# Side-chain swaps at a nanobody interface with a Bacillus protein

The target is the aminoglycoside phosphotransferase domain-containing protein from Bacillus sp. KH172YL63.

Target sequence: MPVPIVHQVKEVDRYAVMVLDWVDGKTVVQHLLERPGDAHVIGGEFGEMQAALHRLPLNFEPSGEGDWLTAETPAEKELFIHLNTGDRSYLHLDYHPLNVMLSERGIIDWTNFALGDYRFDLARTLSILEIHGGQYFSEEVLHSFITGWKEGYKSKRGSIGKLTSYIAWAGERMKRDLGDSMDKEVEARIDDWVHKQRGEGF

Starting nanobody, numbered sequentially along the chain: QVQLQESGGGLVQAGGSLRLSCAASGSIFSLKLAGWYRQAPGKQRELVAVIYDETTEYADSVKGRFTISRDNAKNTVYLQMDSLRPEDTAVYYCNAYKDRSFYPAYWGQGTQVTVSS

A model of the two together, with the target as the first chain:
């Protein structure tokens, strides 16, 4: 299981607090900074790990009420009519280079955890990388990493269903996630990304 | 709310040095991932340097001349600029992110660096 071991959960001031093992290792960000020429290989490992997560057999059902997938805005509710049609998987919904280490227990920060169609996680990860990744990495490194990610994921899962409506969802969900931090420039970048993705495959 | 303030810019002769500072107010985790960018007149903003924990990366044009560093106790990121050239003339911006958040980026207002011949 690629998650830290939970030692205990405590309630502090009406919040649940988890006490976790300290996860050792280098993040994918650190790997990409130290060895940018390996971006494609690093992406491949990143994609294989995400696919492995999505292939885990389900062995419990959380309540699901108020989870990160719950549609709240009219735009999200409209999109959900056509979503979540595949088998359910464990979803991270914040799977990106800062939250992943290339090690056995290397996926951290499960705050957004949910159960649902694996394409939610793919569209969410793609939105994070393509809208914000250029602030971390050169265009060449980012492109190689994303290409490796797609190849690595498919090497473990096989063919991928259509992402188009999940891409639109990821855009709307990012707007809500940003909340008061969103301005017109950021909103335009999200909208532009959604429109550009309509002609591309995973 | 995280706010960033750059300082240390100014006018310097070619071959000289400057040290830029980017001080953050807010969470003590806000500068784990941070970067310096610059924008010359009429050009797009470009990445100069990025730091994550102890790992750094630099634009090819500044490698060996510039050094990014961080002081977690002061919640401050630095850019030491040595062997400055006229083409380094730009407004320099820092950015940072809260903890392990990939977005949003927080940006400072910028500090002018002018390198004269």
């Amino acid at each position: 299981m690629p998650v830290p071991i939970v030692h205990q959960v405590k309630e502090v001031d009406r919040y649940a607090v988890m006490v976790l093992d300290w996860v050792d290792g280098k993040t994918v960000v650190q790997h990409l900074l130290e060895r940018p020429g390996d971006a494609h290989v690093i992406g491949g490992e990143f994609g294989e790990m995400q696919a492995a997560l999505h292939r885990l057999p389900l062995n419990f059902e959380p309540s699901g009420e108020g989870d990160w997938l719950t549609a709240e805005t009219p735009a999200e509710k409209e999109l959900f009519i056509h979503l979540n049609t595949g088998d359910r998987s464990y979803l991270h919904l914040d799977y990106h280079p800062l939250n992943v280490m290339l090690s056995e227990r290397g996926i951290i920060d499960w705050t957004n955890f949910a159960l649902g169609d694996y394409r939610f996680d793919l569209a969410r990860t793609l939105s994070i990388l393509e809208i914000h990744g250029g602030q971390y990495f050169s265009e060449e490194v980012l492109h190689s990493f994303i290409t490796g990610w797609k190849e690595g994921y498919k090497s473990k899962r096989g063919s991928i269903g259509k992402l188009t409506s999940y891409i639109a969802w990821a855009g709307e969900r990012m707007k809500r996630d940003l909340g008061d931090s969103m301005d017109k420039e950021v909103e335009a970048r999200i909208d532009d990304w959604v429109h550009k993705q309509r002609g591309e495959g995973f | 709310q995280v706010q960033l303030q750059e300082s240390g810019g100014g006018l310097v002769q070619a071959g000289g040095s400057l040290r830029l500072s980017c001080a953050a107010s807010g969470s003590i985790f806000s500068l784990k991932l941070a970067g310096w960018y610059r924008q010359a007149p009429g050009k797009q903003r470009e990445l100069v340097a990025v730091i994550y924990d102890e790992t750094t990366e630099y634009a090819d044009s500044v490698k060996g001349r510039f050094t990014i560093s961080r002081d977690n106790a002061k919640n401050t990121v630095y850019l030491q600029m040595d062997s400055l050239r006229p083409e380094d003339t730009a407004v320099y911006y820092c950015n940072a992110y809260k903890d392990r958040s990939f977005y949003p980026a927080y940006w400072g207002q910028g500090t002018q660096v002018t390198v004269s011949s």

Every structure and binding outcome described here is computed rather than measured.

## CDR2 and the central CDR3 loop

The first mutant carries Thr55Val + Tyr97Pro. In the starting binder, Thr55 lies against target Leu33 and hydrogen-bonds to target Glu34, while Tyr97 bonds to target Gln135 and rests on Tyr136. The pair is a predicted gain for binding and becomes the baseline. Both hydrogen bonds disappear, but Val55 and Pro97 keep the packing. Nonpolar contact may suffice at these sites, although neither swap can be credited alone.

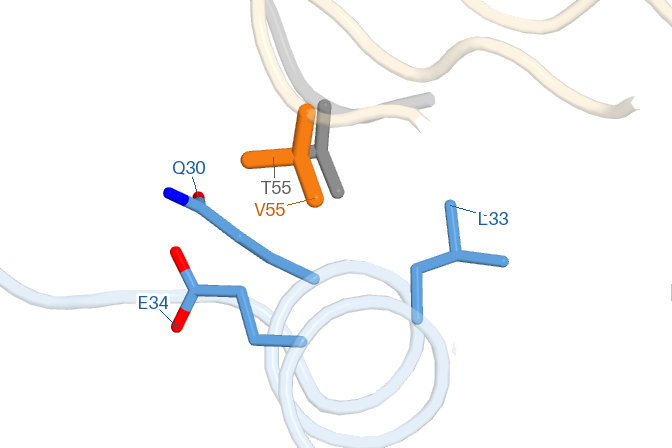
Thr55Val beside target Gln30, Leu33 and Glu34, with the old side chain gray, the new one orange and target residues blue. Dashes in these pictures mark polar contacts in a single prediction; the text counts only contacts that most of the models share.

Val55Gly + Phe102Ile removes the side chain next to target Leu33 and Glu34 and replaces a ring nestled among target His96, Pro97, Leu98, Ile128, Gly133 and Tyr136. The binder bearing these swaps is predicted to engage the target far less tightly than the baseline does. It cannot be placed reliably on the target. A shorter, branched isoleucine probably fills the ring's site poorly, and glycine may add to the loss.

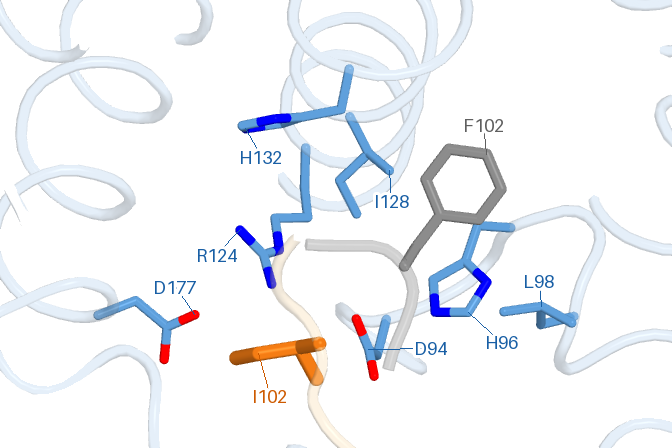
Phe102Ile, overlaid on the earlier design's pose, near target His96, Leu98, Ile128 and His132.

Ser101Trp enlarges a CDR3 residue that only grazes target Leu98. Given this swap, the binder is expected to bind far worse. Tryptophan merely brushes target Asp94, His96 and Leu98, so the contacts do not explain the drop. Its bulk may disturb the loop's shape.

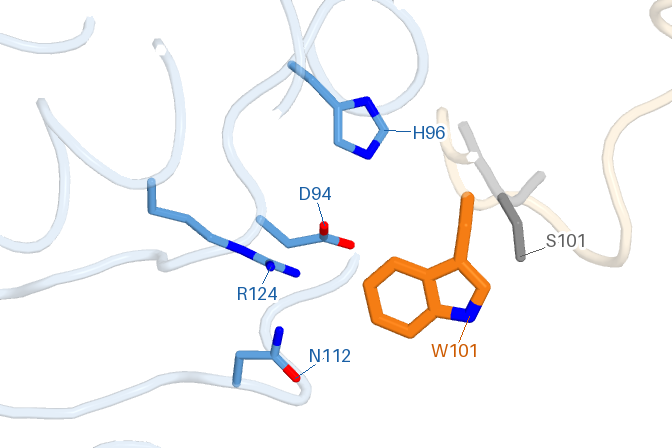
Ser101Trp with target Asp94, His96, Asn112 and Arg124.

Tyr103Phe + Pro104Val alters adjacent CDR3 residues. Tyr103 hydrogen-bonds to target Arg124 and Asp177 and lies against His132, Met174 and Leu178, while Pro104 has no consistent partner in this baseline. The mutant is a weaker predicted binder than the baseline. Phenylalanine occupies the same site without either hydrogen bond, valine skims target Leu178, and binder Phe102 loses contact with target Leu98. The missing hydroxyl is a plausible cause, as is the loss of proline's rigidity.

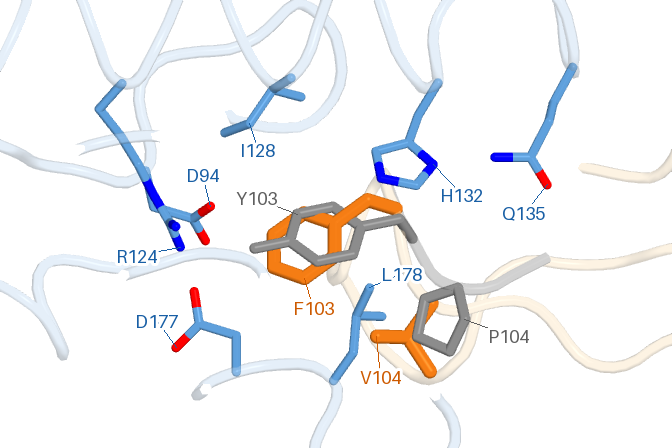
Tyr103Phe + Pro104Val among target Arg124, Ile128, His132, Asp177 and Leu178.

Tyr52Arg + Tyr103Asn replaces the same CDR3 tyrosine along with one in CDR2, which bonds to target Thr27 and covers Val29, Gln30, Leu33 and Leu98. As a result, computed affinity decreases sharply. No dependable binding arrangement emerges. Removing an aromatic ring from each loop probably costs too much packing, though the two effects cannot be separated.

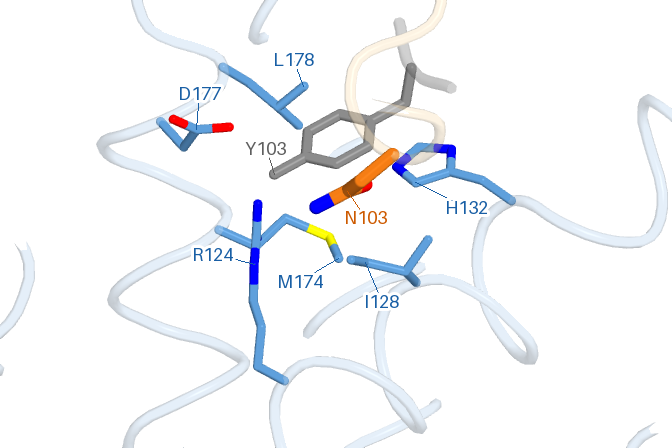
Tyr103Asn with target Arg124, His132, Met174, Asp177 and Leu178.

## The flanks of the aromatic contacts

Arg100Asn + Ala105Ser changes two lightly engaged CDR3 positions. Arg100 has only glancing contact with target His96, Leu98, Asn99, Ile108 and Asp109, and Ala105 has no stable contact. Together, the swaps help predicted binding, and both enter the baseline. Asn100 just reaches target Leu98, while Ser105 forms a hydrogen bond to target Gln135. The gain could come from that bond, from shedding a long, charged side chain with no firm partner, or from both.

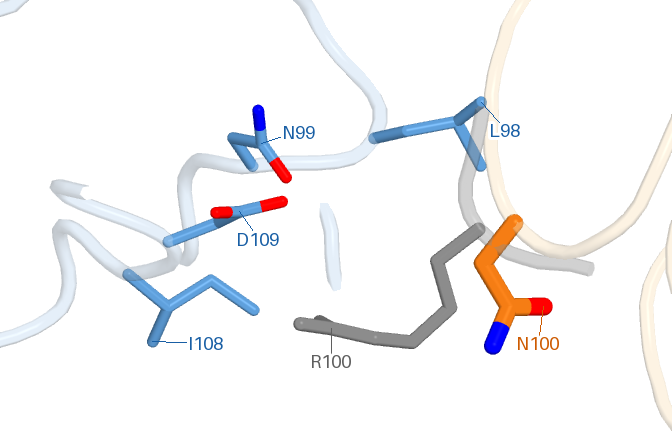
Arg100Asn near target Leu98, Asn99, Ile108 and Asp109.

Val50Leu + Val55Gln lengthens two CDR2 side chains. Val50 meets target Leu33 and Tyr136, and Val55 meets target Gln30, Leu33 and Glu34. The pair is roughly binding-neutral in the prediction and is not kept. Gln55 hydrogen-bonds to target Glu34, while Leu50 retains only target Tyr136. Small gains and losses may cancel.

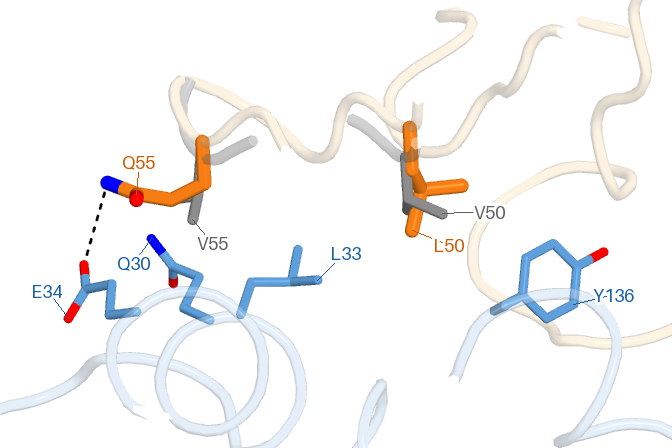
Val50Leu + Val55Gln beside target Gln30, Leu33, Glu34 and Tyr136.

## The site around target Arg124, His132 and Asp177

Val55His + Tyr103Lys replaces the valine beside target Glu34 and the tyrosine that bridges target Arg124 and Asp177. The modelled binder engages the target much less tightly than the baseline does. His55 bonds to target Gln30 and Glu34, and Lys103 forms a salt bridge with target Asp177. However, lysine keeps only target Leu178 among the ring's packing partners, and binder Ser105 loses its hydrogen bond. The new polar contacts apparently cannot make up for the tyrosine.

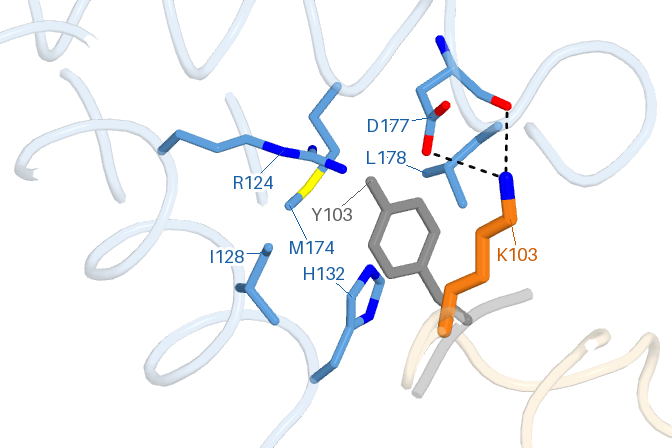
Tyr103Lys among target Arg124, Ile128, His132, Met174, Asp177 and Leu178.

Ala96Arg + Tyr103Asn changes the bridging tyrosine together with a CDR3 alanine that has no regular target contact. With these swaps, the binder is expected to bind far worse. Arg96 scarcely reaches target Tyr136. Asn103 bonds to target His132 and touches Leu178, but seems too small to span the site as tyrosine does. Arginine's bulk may carry its own cost.

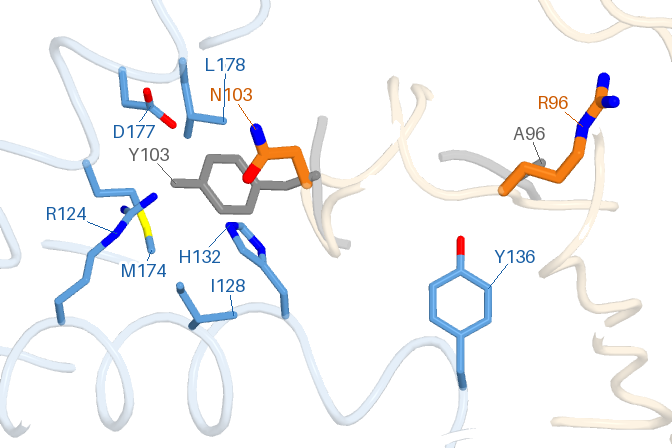
Ala96Arg + Tyr103Asn with target Arg124, His132, Tyr136, Asp177 and Leu178.

Glu57Arg + Tyr103Gly reverses the charge of a CDR2 residue resting on target Leu33 and deletes the side chain bonded to target Arg124 and Asp177. This mutant is a much weaker predicted binder than the baseline. Arg57 contacts target Leu33 and Pro36, and Gly103 makes only backbone hydrogen bonds, to target His132 and Gln135. The vacated tyrosine site is the likely cause, although the charge reversal is not tested alone.

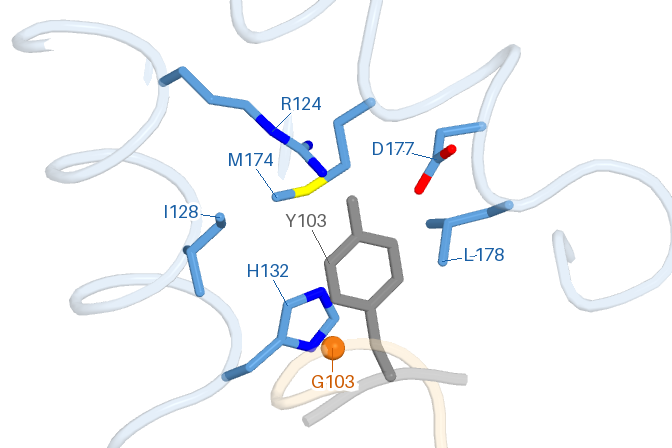
Tyr103Gly near target Arg124, Ile128, His132 and Asp177.

Pro104Asp replaces a proline that, in the current baseline, sits against target Leu178 and Ser181. Predicted affinity falls steeply as a result. Aspartate still touches target Leu178, but binder Tyr103 loses target Met174 and binder Pro97 loses target Tyr136. These wider changes suggest that proline's constrained backbone holds CDR3 in shape. A carboxylate is also a poor partner for leucine.

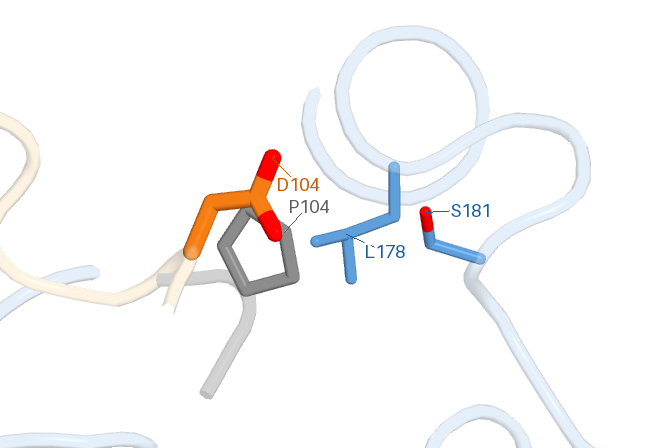
Pro104Asp beside target Leu178 and Ser181.

Ser101Gly + Ser105Glu changes one serine that grazes target Leu98 and another that bonds to target Gln135. The combination greatly hurts modelled binding. Gly101 remains marginal, while Glu105 bonds to target His132 and Gln135 and forms a salt bridge with Arg189. These contacts do not account for the loss. Glycine may loosen the loop, or stripping water from glutamate may cost more than its bonds return.

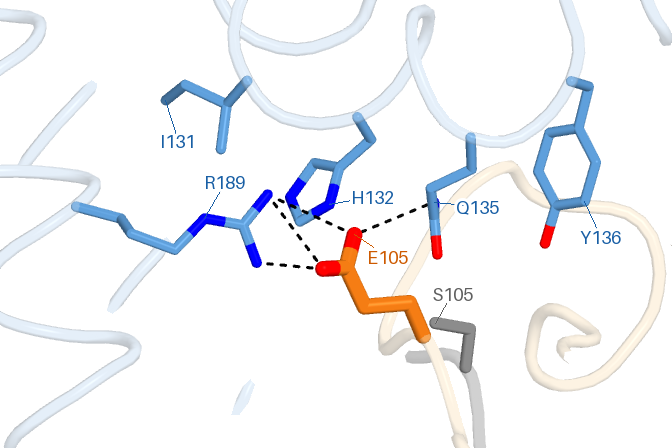
Ser105Glu with target His132, Gln135, Tyr136 and Arg189.

## The CDR2 edge and the CDR3 aromatic pair

Glu57Asp shortens the acidic side chain that rests on target Leu33. The swap is a predicted gain for binding and joins the baseline. Aspartate touches the same leucine, so the contacts offer no explanation. One possibility is that a shorter side chain gives up less freedom on binding.

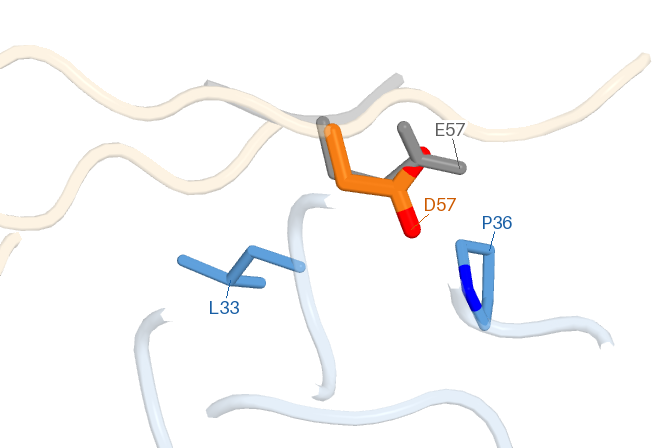
Glu57Asp next to target Leu33 and Pro36.

Asp57Gly + Tyr103Ile removes that aspartate from beside target Leu33 and replaces the tyrosine linking target Arg124 and Asp177. The binder bearing both is predicted to hold the target far less tightly than the baseline does. Gly57 hardly meets the leucine, Ile103 contacts only target His132, and binder Phe102 loses its backbone hydrogen bond to target Tyr136. Hydrophobicity alone appears insufficient at position 103, though glycine may contribute to the loss.

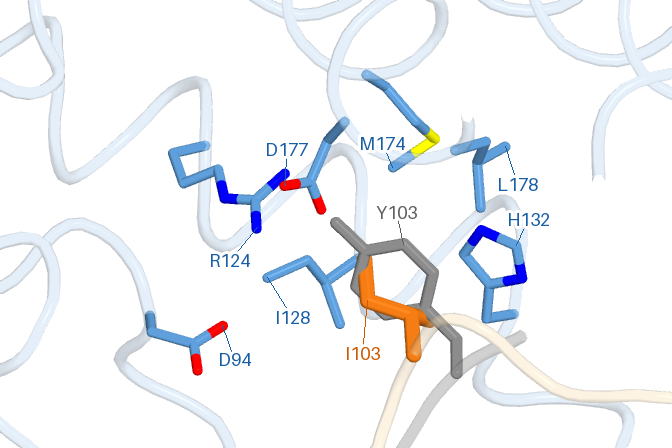
Tyr103Ile among target Arg124, Ile128, His132, Met174 and Asp177.

Pro97Asn + Phe102Met changes two binder residues that touch target Tyr136, with Phe102 also reaching target His96, Pro97, Ile128, His132, Gly133 and Phe137. The mutant is a weaker predicted binder than the baseline. Asn97 adds a hydrogen bond to target Tyr136. Met102 contacts target His96, Pro97, Leu98 and Ile128 but loses the partners from His132 to Phe137. A flexible chain probably replaces only part of the ring's broad surface, although the swaps are not tested separately.

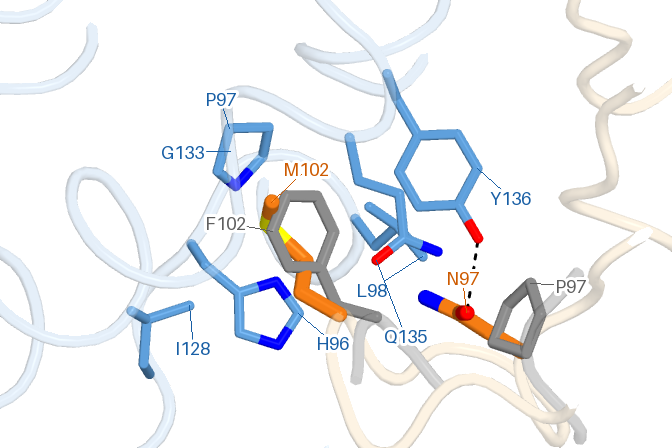
Pro97Asn + Phe102Met with target His96, Pro97, Leu98, Ile128 and Tyr136.

## The whole interface

The best design carries Thr55Val + Glu57Asp + Tyr97Pro + Arg100Asn + Ala105Ser. It is predicted to bind far better than the starting nanobody, and its interface is modelled with confidence.

Best design: QVQLQESGGGLVQAGGSLRLSCAASGSIFSLKLAGWYRQAPGKQRELVAVIYDEVTDYADSVKGRFTISRDNAKNTVYLQMDSLRPEDTAVYYCNAPKDNSFYPSYWGQGTQVTVSS

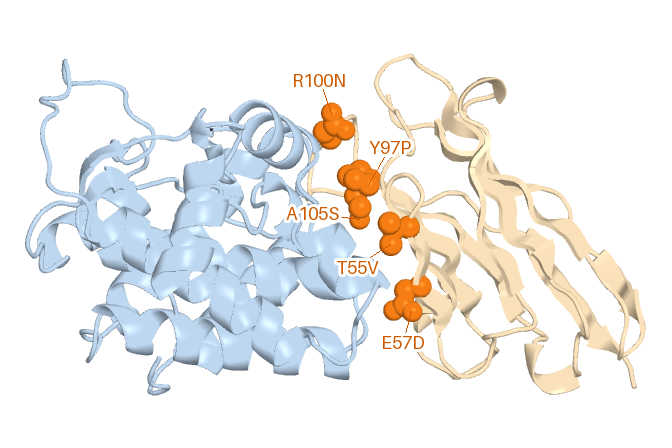
The final complex, with the target pale blue, the binder pale orange and side chains that differ from the start as orange spheres.

The predictions favor an interface built on two CDR3 aromatics. Binder position 102 suits phenylalanine, whose ring spans target His96, Ile128 and Tyr136. Position 103 suits tyrosine, which combines packing against target His132, Met174 and Leu178 with hydrogen bonds to Arg124 and Asp177. Every mutant lacking either ring fares worse in the models, though each also carries a second swap. In CDR2, Tyr52 supplies another aromatic surface, against target Thr27, Val29, Gln30 and Leu98.

Around these rings, the predictions favor compact binder side chains: valine at 55, aspartate at 57, proline at 97 and 104, asparagine at 100, and serine at 101 and 105. Ser105 and framework Tyr37 both hydrogen-bond to target Gln135. Among these preferences, only those at 57, 101 and 104 have support from single swaps. The models argue against great bulk at 101, an acid at 104, and giving up aromatic packing in exchange for new hydrogen bonds or salt bridges.